How does a small helical protein hold on to a surface that is both greasy and charged? The site on this target, an AcrR family transcriptional regulator, mixes hydrophobic side chains with arginines, aspartates and other polar groups. A binder has to shield the former from water without stranding the latter. Every structure and binding effect here is computed, not measured.

The target sequence: MADAPQATTVRGPRKDQARNRRRLLDAAREAFKDQGPDAGIDGIARRAGVGATTFYRHFPTKDDLVDVLLDELSEGSREAAEHAAGITDGWTAFRTVFTRGCVPHEEDLALFDILCRTSARAAERGRRVTVELIGPVVERARSEGMLRGDATVEDIAAFMRMADSAASAGQRRRAHDVLLAGLRSRGGAADA

The starting minibinder: MSDLEEILDRFRGRWPNLDFLVAAYRDSPDDPDRRRAVLNLIVYYARENGGITDEETEVLLNA

Modelled complex:
């Protein structure tokens, strides 16, 4: 008459916390895409199939959720920026990161912008993500004499976000052309 | 002496680090897509930082 040992955390006595967290993040992406910056916690929790109490256990505030989404969206661009160190020409390395943008997939640029508009905290995090992303290639291009000396890393990050907010891929390419031409110093092209 | 040109001069005077946008506009008289891109960048910047009125914004958007 030996009882089976099921005293502690018996096999699945509660929902898998990692699965609920993933459901919440996926639901939030869809909610923000559908509803814009005003997507609400109750709607996100409903899409994920969980209660509002479960939401708050994973994300104490909406801003905490948005912080995670911003970081996830930008991960591929951070990886691409790390690989830009292998590009021999500093201007080419800079241009590659600048035109890639804050997120690796162009379709997610709108979502990144939507998330940045959810709150002042989200806007600031989007700014920091962009500065961290572009900073190393900016410093390198500047040290090689390829960038105009009066543009700060923060200025250039803001220009990158200006281009990333364009309404279409064509408009974004044209914005890139204008901004890159304006940021280039005489150390690159031999212009009068 | 169009309203657009006066707005561009004021933008350049207030934001001299962005003079290259005004120059890009003026250097592109035969490229309306490039001109539109520049004016949209100016509008975006002004909305984020102030410095032009709603009426001036409308001139830039309709140019």
């Amino acid at each position: 008459m030996a009882d089976a040992p099921q005293a502690t955390t018996v096999r699945g006595p509660r929902k898998d916390q990692a699965r609920n967290r993933r459901r919440l993040l996926d639901a939030a992406r869809e909610a923000f895409k559908d509803q814009g910056p005003d997507a609400g916690i109750d709607g996100i929790a409903r899409r994920a199939g969980v209660g509002a109490t479960t939401f708050y256990r994973h994300f104490p505030t909406k801003d905490d959720l948005v912080d995670v989404l911003l970081d996830e969206l930008s991960e591929g661009s951070r990886e691409a920026a790390e690989h830009a160190a292998g590009i021999t020409d500093g201007w080419t390395a800079f241009r590659t990161v600048f035109t890639r943008g804050c997120v690796p997939h162009e379709e997610d640029l709108a979502l990144f912008d939507i998330l940045c508009r959810t709150s002042a905290r989200a806007a600031e995090r989007g700014r920091r993500v962009t500065v961290e992303l572009i900073g190393p290639v900016v410093e390198r291009a500047r040290s090689e004499g390829m960038l105009r000396g009066d543009a700060t890393v923060e200025d250039i990050a803001a220009f990158m976000r200006m281009a990333d907010s364009a309404a279409s891929a064509g408009q974004r390419r044209r914005a890139h052309d204008v901004l890159l031409a304006g940021l280039r110093s005489r150390g690159g092209a031999a212009d009068a | 002496m169009s309203d657009l040109e006066e707005i561009l001069d004021r933008f350049r005077g207030r934001w001299p680090n962005l003079d290259f946008l005004v120059a890009a506009y003026r250097d592109s008289p035969d490229d309306p897509d490039r001109r539109r891109a520049v004016l949209n960048l100016i509008v975006y910047y002004a909305r984020e930082n102030g410095g032009i009125t709603d009426e001036e914004t409308e001139v830039l958007l309709n140019a």

The binder has 63 residues, and every target residue we discuss is numbered above 100. Each design is made from the current lead and compared with it, beginning with the starting minibinder.

## Design 1: Phe20Met and Ala37Glu

How do Phe20Met and Ala37Glu alter the way the binder recognises the target?

Result: Predicted recognition worsens sharply. Phe20, on the binder's second helix, rests against target Phe159, Leu179 and Gly182, while Ala37, on the third, meets Arg174. Glutamate might seem a natural partner for that arginine, but the variant has no reliable bound arrangement, and we cannot blame either change alone.

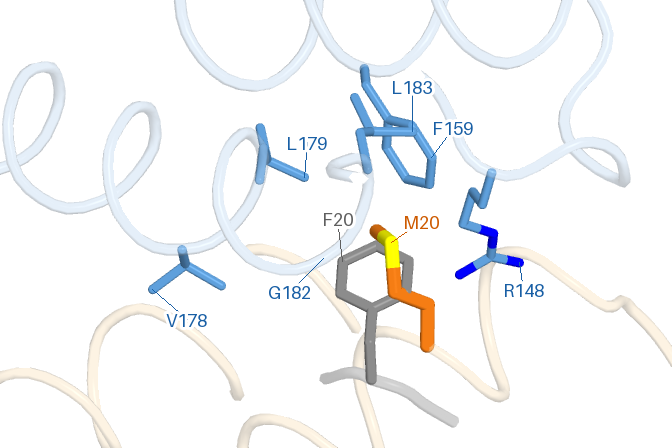
Phe20Met near target Phe159, Leu179 and Gly182, with the old side chain gray, the new one orange and target residues blue. These views use one predicted model apiece and draw its polar contacts as dashes; the text counts only contacts that most of the models share.

## Design 2: Phe20Pro and Leu41Gln

Do Phe20Pro and Leu41Gln reduce the binder's affinity for the target?

Result: Yes, predicted affinity falls steeply. Leu41, on the third helix, nestles among target Met162, Ala175, Val178 and Leu179, and the variant cannot be placed with confidence. Glutamine brings a polar amide to that greasy patch, while proline removes a ring and may distort the second helix. Either could be responsible.

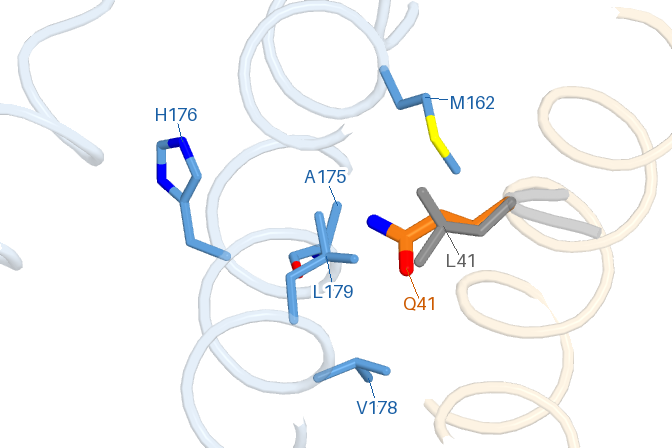
Leu41Gln, laid onto the earlier design's pose, among target Met162, Ala175, Val178 and Leu179.

## Design 3: Phe20Tyr

Which tag fits the Phe20Tyr variant: better, worse or tie?

Result: Far worse, by prediction. One added hydroxyl leaves no convincing complex. Perhaps the space beside target Phe159, Leu179 and Gly182 offers it neither room nor a hydrogen-bond partner.

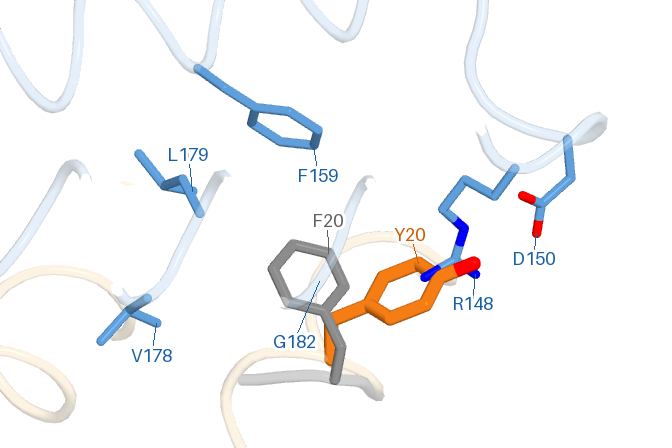
Phe20Tyr, laid onto the earlier design's pose, beside target Phe159, Leu179 and Gly182.

## Design 4: Phe20Gln

What does Phe20Gln do to recognition of the target?

Result: Modelled recognition becomes much poorer, with no dependable binding position. A flexible amide probably makes a poor substitute for the ring against target Phe159 and Leu179, since burying it means giving up hydrogen bonds to water.

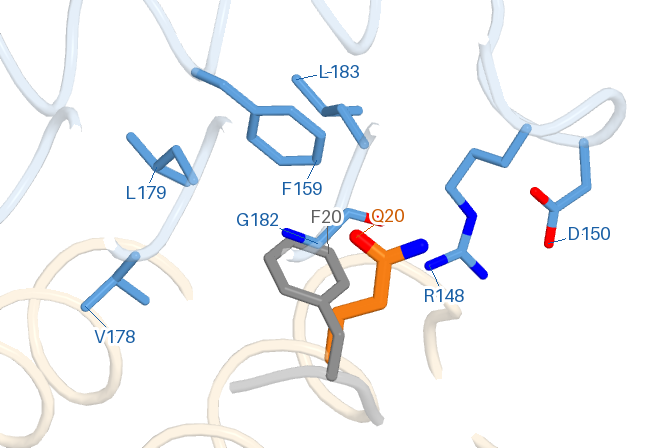
Phe20Gln, overlaid on the earlier design's pose, near target Phe159, Leu179 and Gly182.

## Design 5: Arg34Leu

Does Arg34Leu reduce affinity?

Result: Yes, computed affinity drops greatly. Arg34, on the third helix, leans on target Val178. Leucine ought to suit a valine neighbour, yet no trustworthy complex emerges. Arginine's reach or charge may matter, but this contact does not explain the loss.

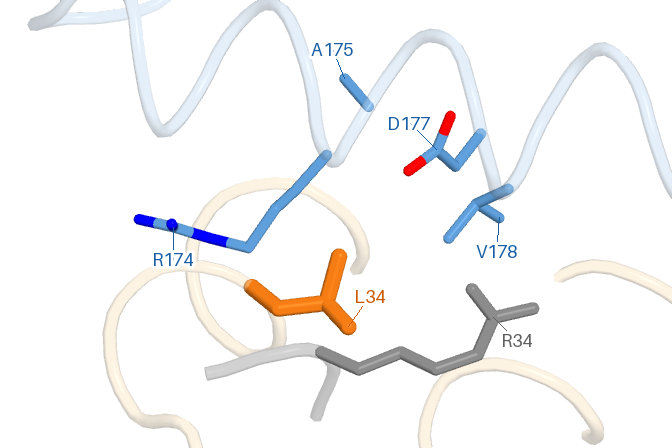
Arg34Leu beside target Arg174, Asp177 and Val178.

## Design 6: Leu18Tyr and Tyr44Arg

Is the variant with Leu18Tyr and Tyr44Arg better, worse or tied?

Result: Worse, in the prediction. Leu18, on the second helix, touches target Phe159. Tyr18 finds no steady contact, and binder Asn17 meets that ring instead. On the third helix, Arg44 keeps the tyrosine's contacts with target Met162 and Ser165 and hydrogen-bonds to the Ser165 backbone, but sits near the positive Arg117. Lost packing, charge repulsion or both could account for the decline.

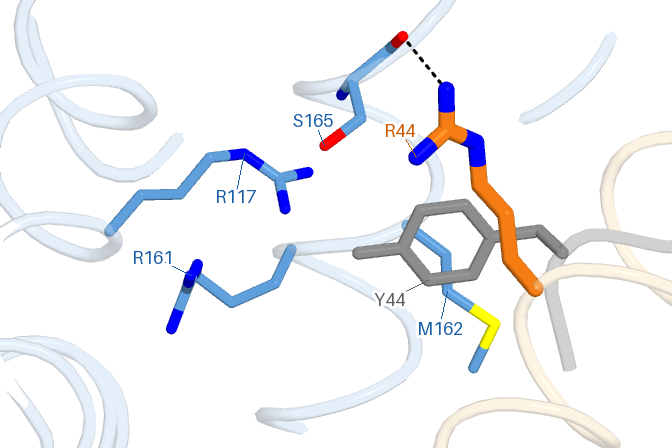
Tyr44Arg with target Arg117, Met162 and Ser165.

## Design 7: Ala37Lys and Val38Ile

How do Ala37Lys and Val38Ile affect recognition?

Result: Recognition is predicted to worsen severely. These third-helix neighbours originally touch target Arg174 and Val178, respectively, and the variant's placement is uncertain. Lysine may repel the arginine, and isoleucine's extra carbon may crowd the valine, but we cannot separate the effects.

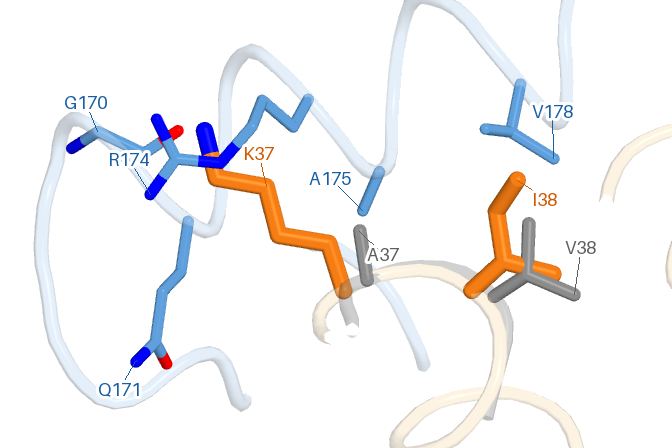
Ala37Lys and Val38Ile, laid onto the earlier design's pose, near target Arg174 and Val178.

## Design 8: Asp33His and Leu41Arg

Do Asp33His and Leu41Arg cost the binder affinity?

Result: Yes, the expected loss is large, and no clear binding mode remains. Histidine removes a third-helix negative charge beside target Arg174, while arginine brings a positive one to the hydrophobic patch around Met162 and Leu179. Burying a charge is usually costly, though neither change is tested alone.

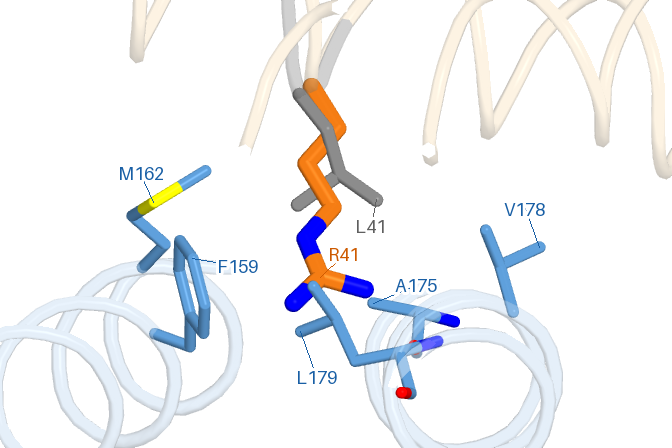
Leu41Arg, overlaid on the earlier design's pose, among target Met162, Ala175, Val178 and Leu179.

## Design 9: Asn17Gly

How would you tag Asn17Gly: better, worse or tie?

Result: Worse, as modelled. Asn17, on the second helix, only grazes target Arg148 and Asp155. Glycine just brushes Phe159, and binder Leu18 loses its hold on that ring. Glycine's flexibility may loosen the helix, so even a peripheral residue can matter through its neighbour.

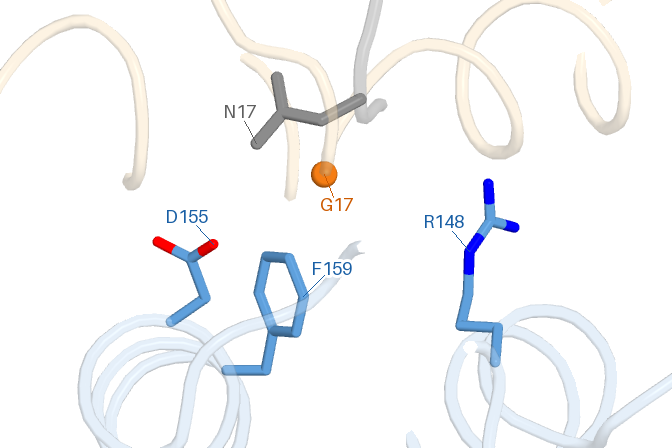
Asn17Gly near target Arg148, Asp155 and Phe159.

## Design 10: Tyr44Gln

How does Tyr44Gln alter the way the binder recognises the target?

Result: Predicted recognition improves. Tyrosine lies against target Met162 and Ser165, whereas glutamine stays against Met162 and hydrogen-bonds to its backbone. A slimmer, neutral side chain plausibly suits this spot because it supplies a polar bond without putting positive charge near Arg117. This design becomes the current lead.

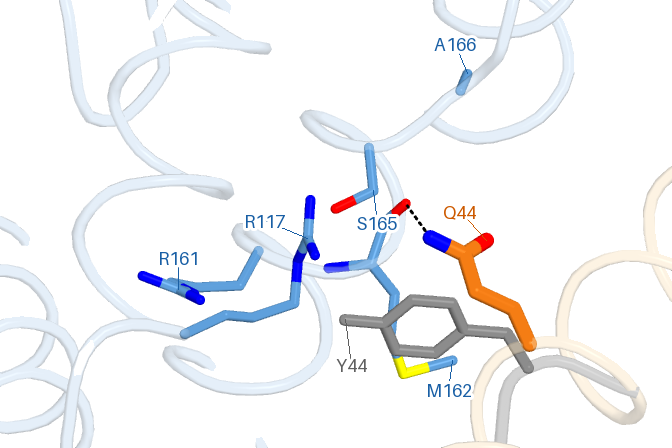
Tyr44Gln with target Arg117, Met162 and Ser165.

## Design 11: Phe20Leu

Does Phe20Leu lower affinity for the target?

Result: Yes, modelled affinity falls a long way, and the binder has no well-defined seat. Leucine is hydrophobic too, so greasiness alone seems insufficient. In this lead, its branched shape may fit target Phe159, Leu179 and Gly182 less well than the flat ring.

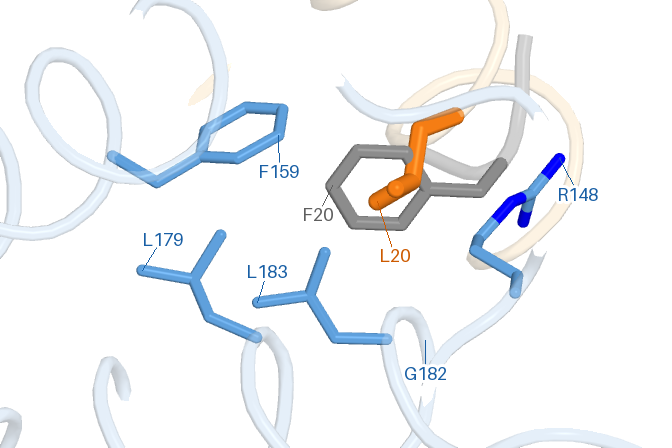
Phe20Leu beside target Phe159, Leu179 and Gly182.

## Design 12: Asn17Asp and Arg34Lys

Better, worse or tie: where do Asn17Asp and Arg34Lys land?

Result: Much worse, by computation, with no credible complex to inspect. In the current lead, Asn17 skims target Asp155 and Phe159, and Arg34 contacts Val178. The new aspartate may repel Asp155, or lysine may lack something in arginine's shape despite sharing its charge.

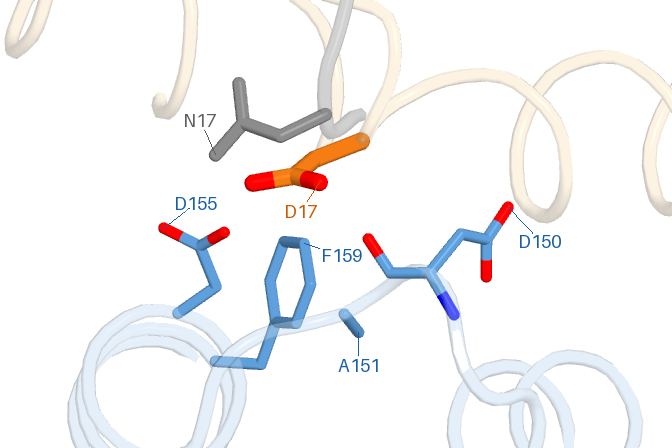
Asn17Asp near target Asp150, Asp155 and Phe159.

## Design 13: Asn17Trp

What happens to recognition with Asn17Trp?

Result: Recognition is predicted to improve. Where asparagine hardly reaches the target, tryptophan lies against Arg148, Ala151, Asp155, Phe159 and Leu183, and hydrogen-bonds to Asp155. Its broad ring and NH group appear well matched to this partly greasy, partly polar surface. Binder Phe20 also gains contact with target Val178, and binder Asp33 gains a backbone hydrogen bond with Gln171. Trp17 joins Gln44 in the current lead.

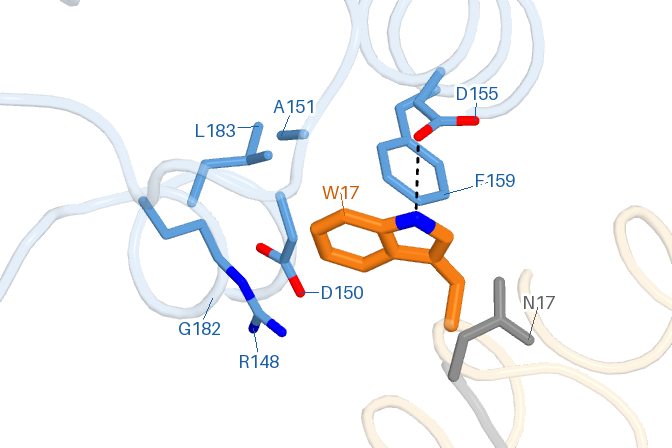
Asn17Trp, with the old binder laid onto the new pose, among target Arg148, Ala151, Asp155, Phe159 and Leu183.

## Design 14: Ala37Thr

Does Ala37Thr reduce the binder's affinity?

Result: No, predicted affinity seems steady. Ala37 touches target Arg174 and makes a backbone hydrogen bond with Gln171. Threonine bonds to Arg174 instead and also reaches Ala175. Meanwhile, binder Asp33 loses its salt bridge to Arg174 and its bond with Gln171, and Phe20 leaves target Val178. Gains and losses apparently cancel, and the current lead keeps alanine.

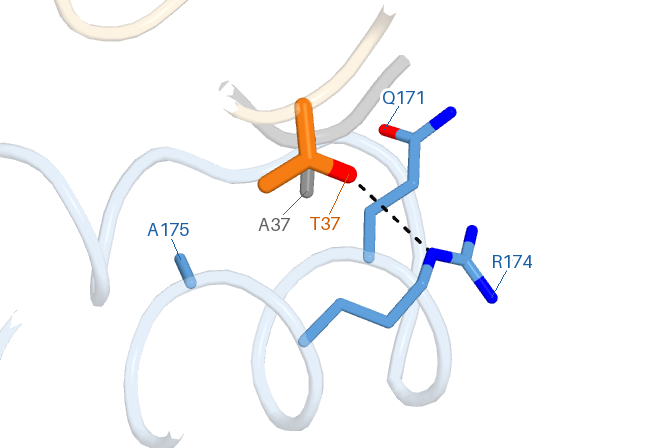
Ala37Thr with target Gln171, Arg174 and Ala175.

## Design 15: Phe20Met and Asp33Glu

Which tag do Phe20Met and Asp33Glu earn together: better, worse or tie?

Result: Better, in the prediction. Met20 keeps the contact with target Gly182 but gives up Val178. The longer Glu33 retains its backbone bond with Gln171 and adds a side-chain one, still touching Arg174 but without the salt bridge. Binder Trp17 now reaches target Asp150 as well. Both changes enter the current lead, and neither can take sole credit.

Why does methionine fare differently than in Design 1? Its partner change differs, and Trp17 now covers target Phe159, which may make a ring at position 20 less necessary.

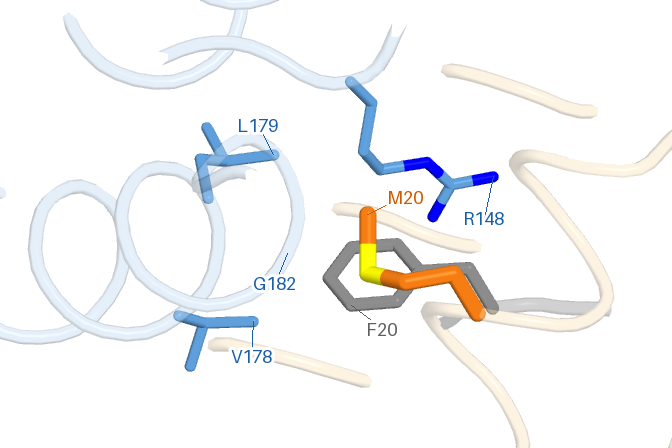
Phe20Met near target Val178, Leu179 and Gly182.

## Design 16: Leu21Gly and Arg36Lys

How do Leu21Gly and Arg36Lys alter recognition?

Result: Computed recognition deteriorates badly, leaving the bound arrangement unresolved. Leu21, on the second helix, has only glancing contact with target Val178 and Leu179, while Arg36, on the third, rests on Gln171. Glycine may undermine the binder's own fold, or lysine may fit Gln171 poorly.

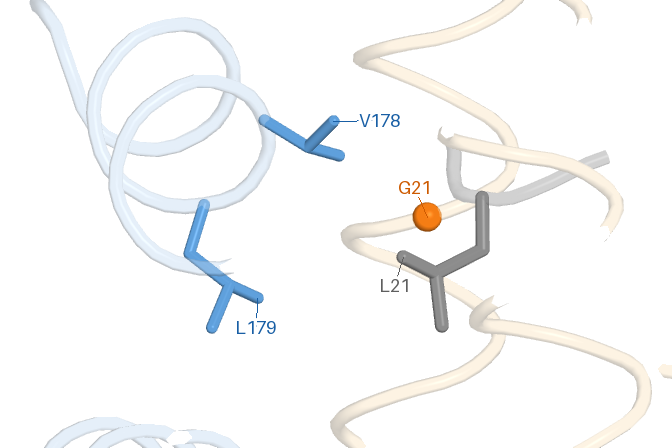
Leu21Gly beside target Val178 and Leu179.

## Design 17: Asn40Gln

Does Asn40Gln weaken affinity?

Result: Yes, affinity is expected to decrease. Either amide at this third-helix position scarcely meets target Gln171, but with glutamine present, binder Arg36 loses its contact with that residue. The longer side chain may disturb its neighbour one turn away.

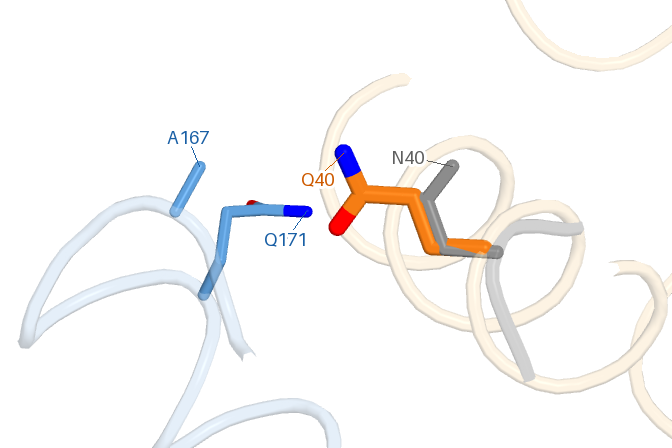
Asn40Gln near target Ala167 and Gln171.

## Design 18: Glu33Gln

Is the Glu33Gln variant better, worse or tied?

Result: Roughly a tie, as predicted. Glutamine preserves the backbone and side-chain hydrogen bonds with target Gln171 and the contact with Arg174. Reach and hydrogen bonding therefore seem to matter more here than negative charge. The current lead keeps Glu33.

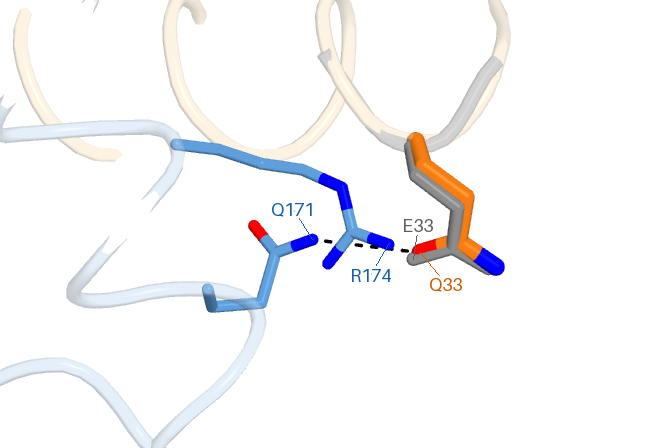
Glu33Gln with target Gln171 and Arg174.

## What this target wants

The best design overall is Design 15, which carries Asn17Trp, Phe20Met, Asp33Glu and Tyr44Gln. It is predicted to be far better than the start, and its interface is modelled with confidence.

Its sequence: MSDLEEILDRFRGRWPWLDMLVAAYRDSPDDPERRRAVLNLIVQYARENGGITDEETEVLLNA

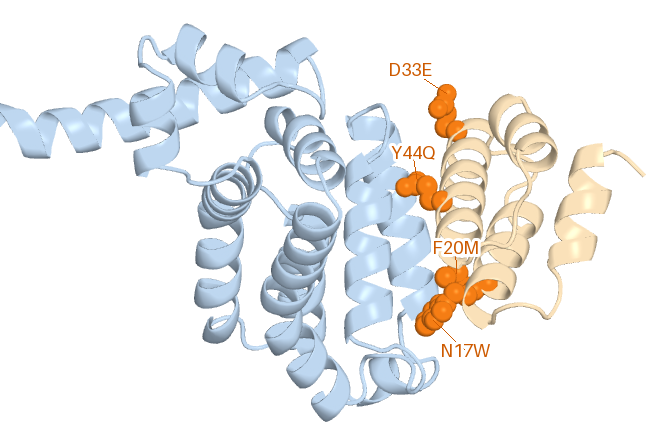
The whole final complex, with the target pale blue, the binder pale orange and the side chains that differ from the start as orange spheres.

The predictions favor a hydrophobic centre with hydrogen bonds around it. On the binder's third helix, Leu41 sits among target Met162, Ala175, Val178 and Leu179, Tyr45 covers Phe159 and Met162, and Val38 and Arg34 meet Val178. Around these, the models favor glutamate or glutamine at binder position 33 to reach Gln171, with Arg36 alongside, and a small residue such as alanine or threonine at 37. At 44 they favor glutamine, which in the final complex touches Met162 and hydrogen-bonds to Ser165.

On the second helix, they favor tryptophan at 17, spanning target Phe159 and its polar neighbours. Position 20 appears to need a nonpolar side chain of suitable shape: phenylalanine in the earlier leads, or methionine in the company of Trp17 and Glu33.

In the leads where they are tried, the predictions argue against tyrosine, glutamine or leucine at 20, glycine at 17, leucine at 34 and glutamine at 40. More tentatively, because the evidence comes from paired changes, they discourage polar or charged residues at 41, added positive charge beside target Arg117 or Arg174, and helix-weakening residues at 20 and 21.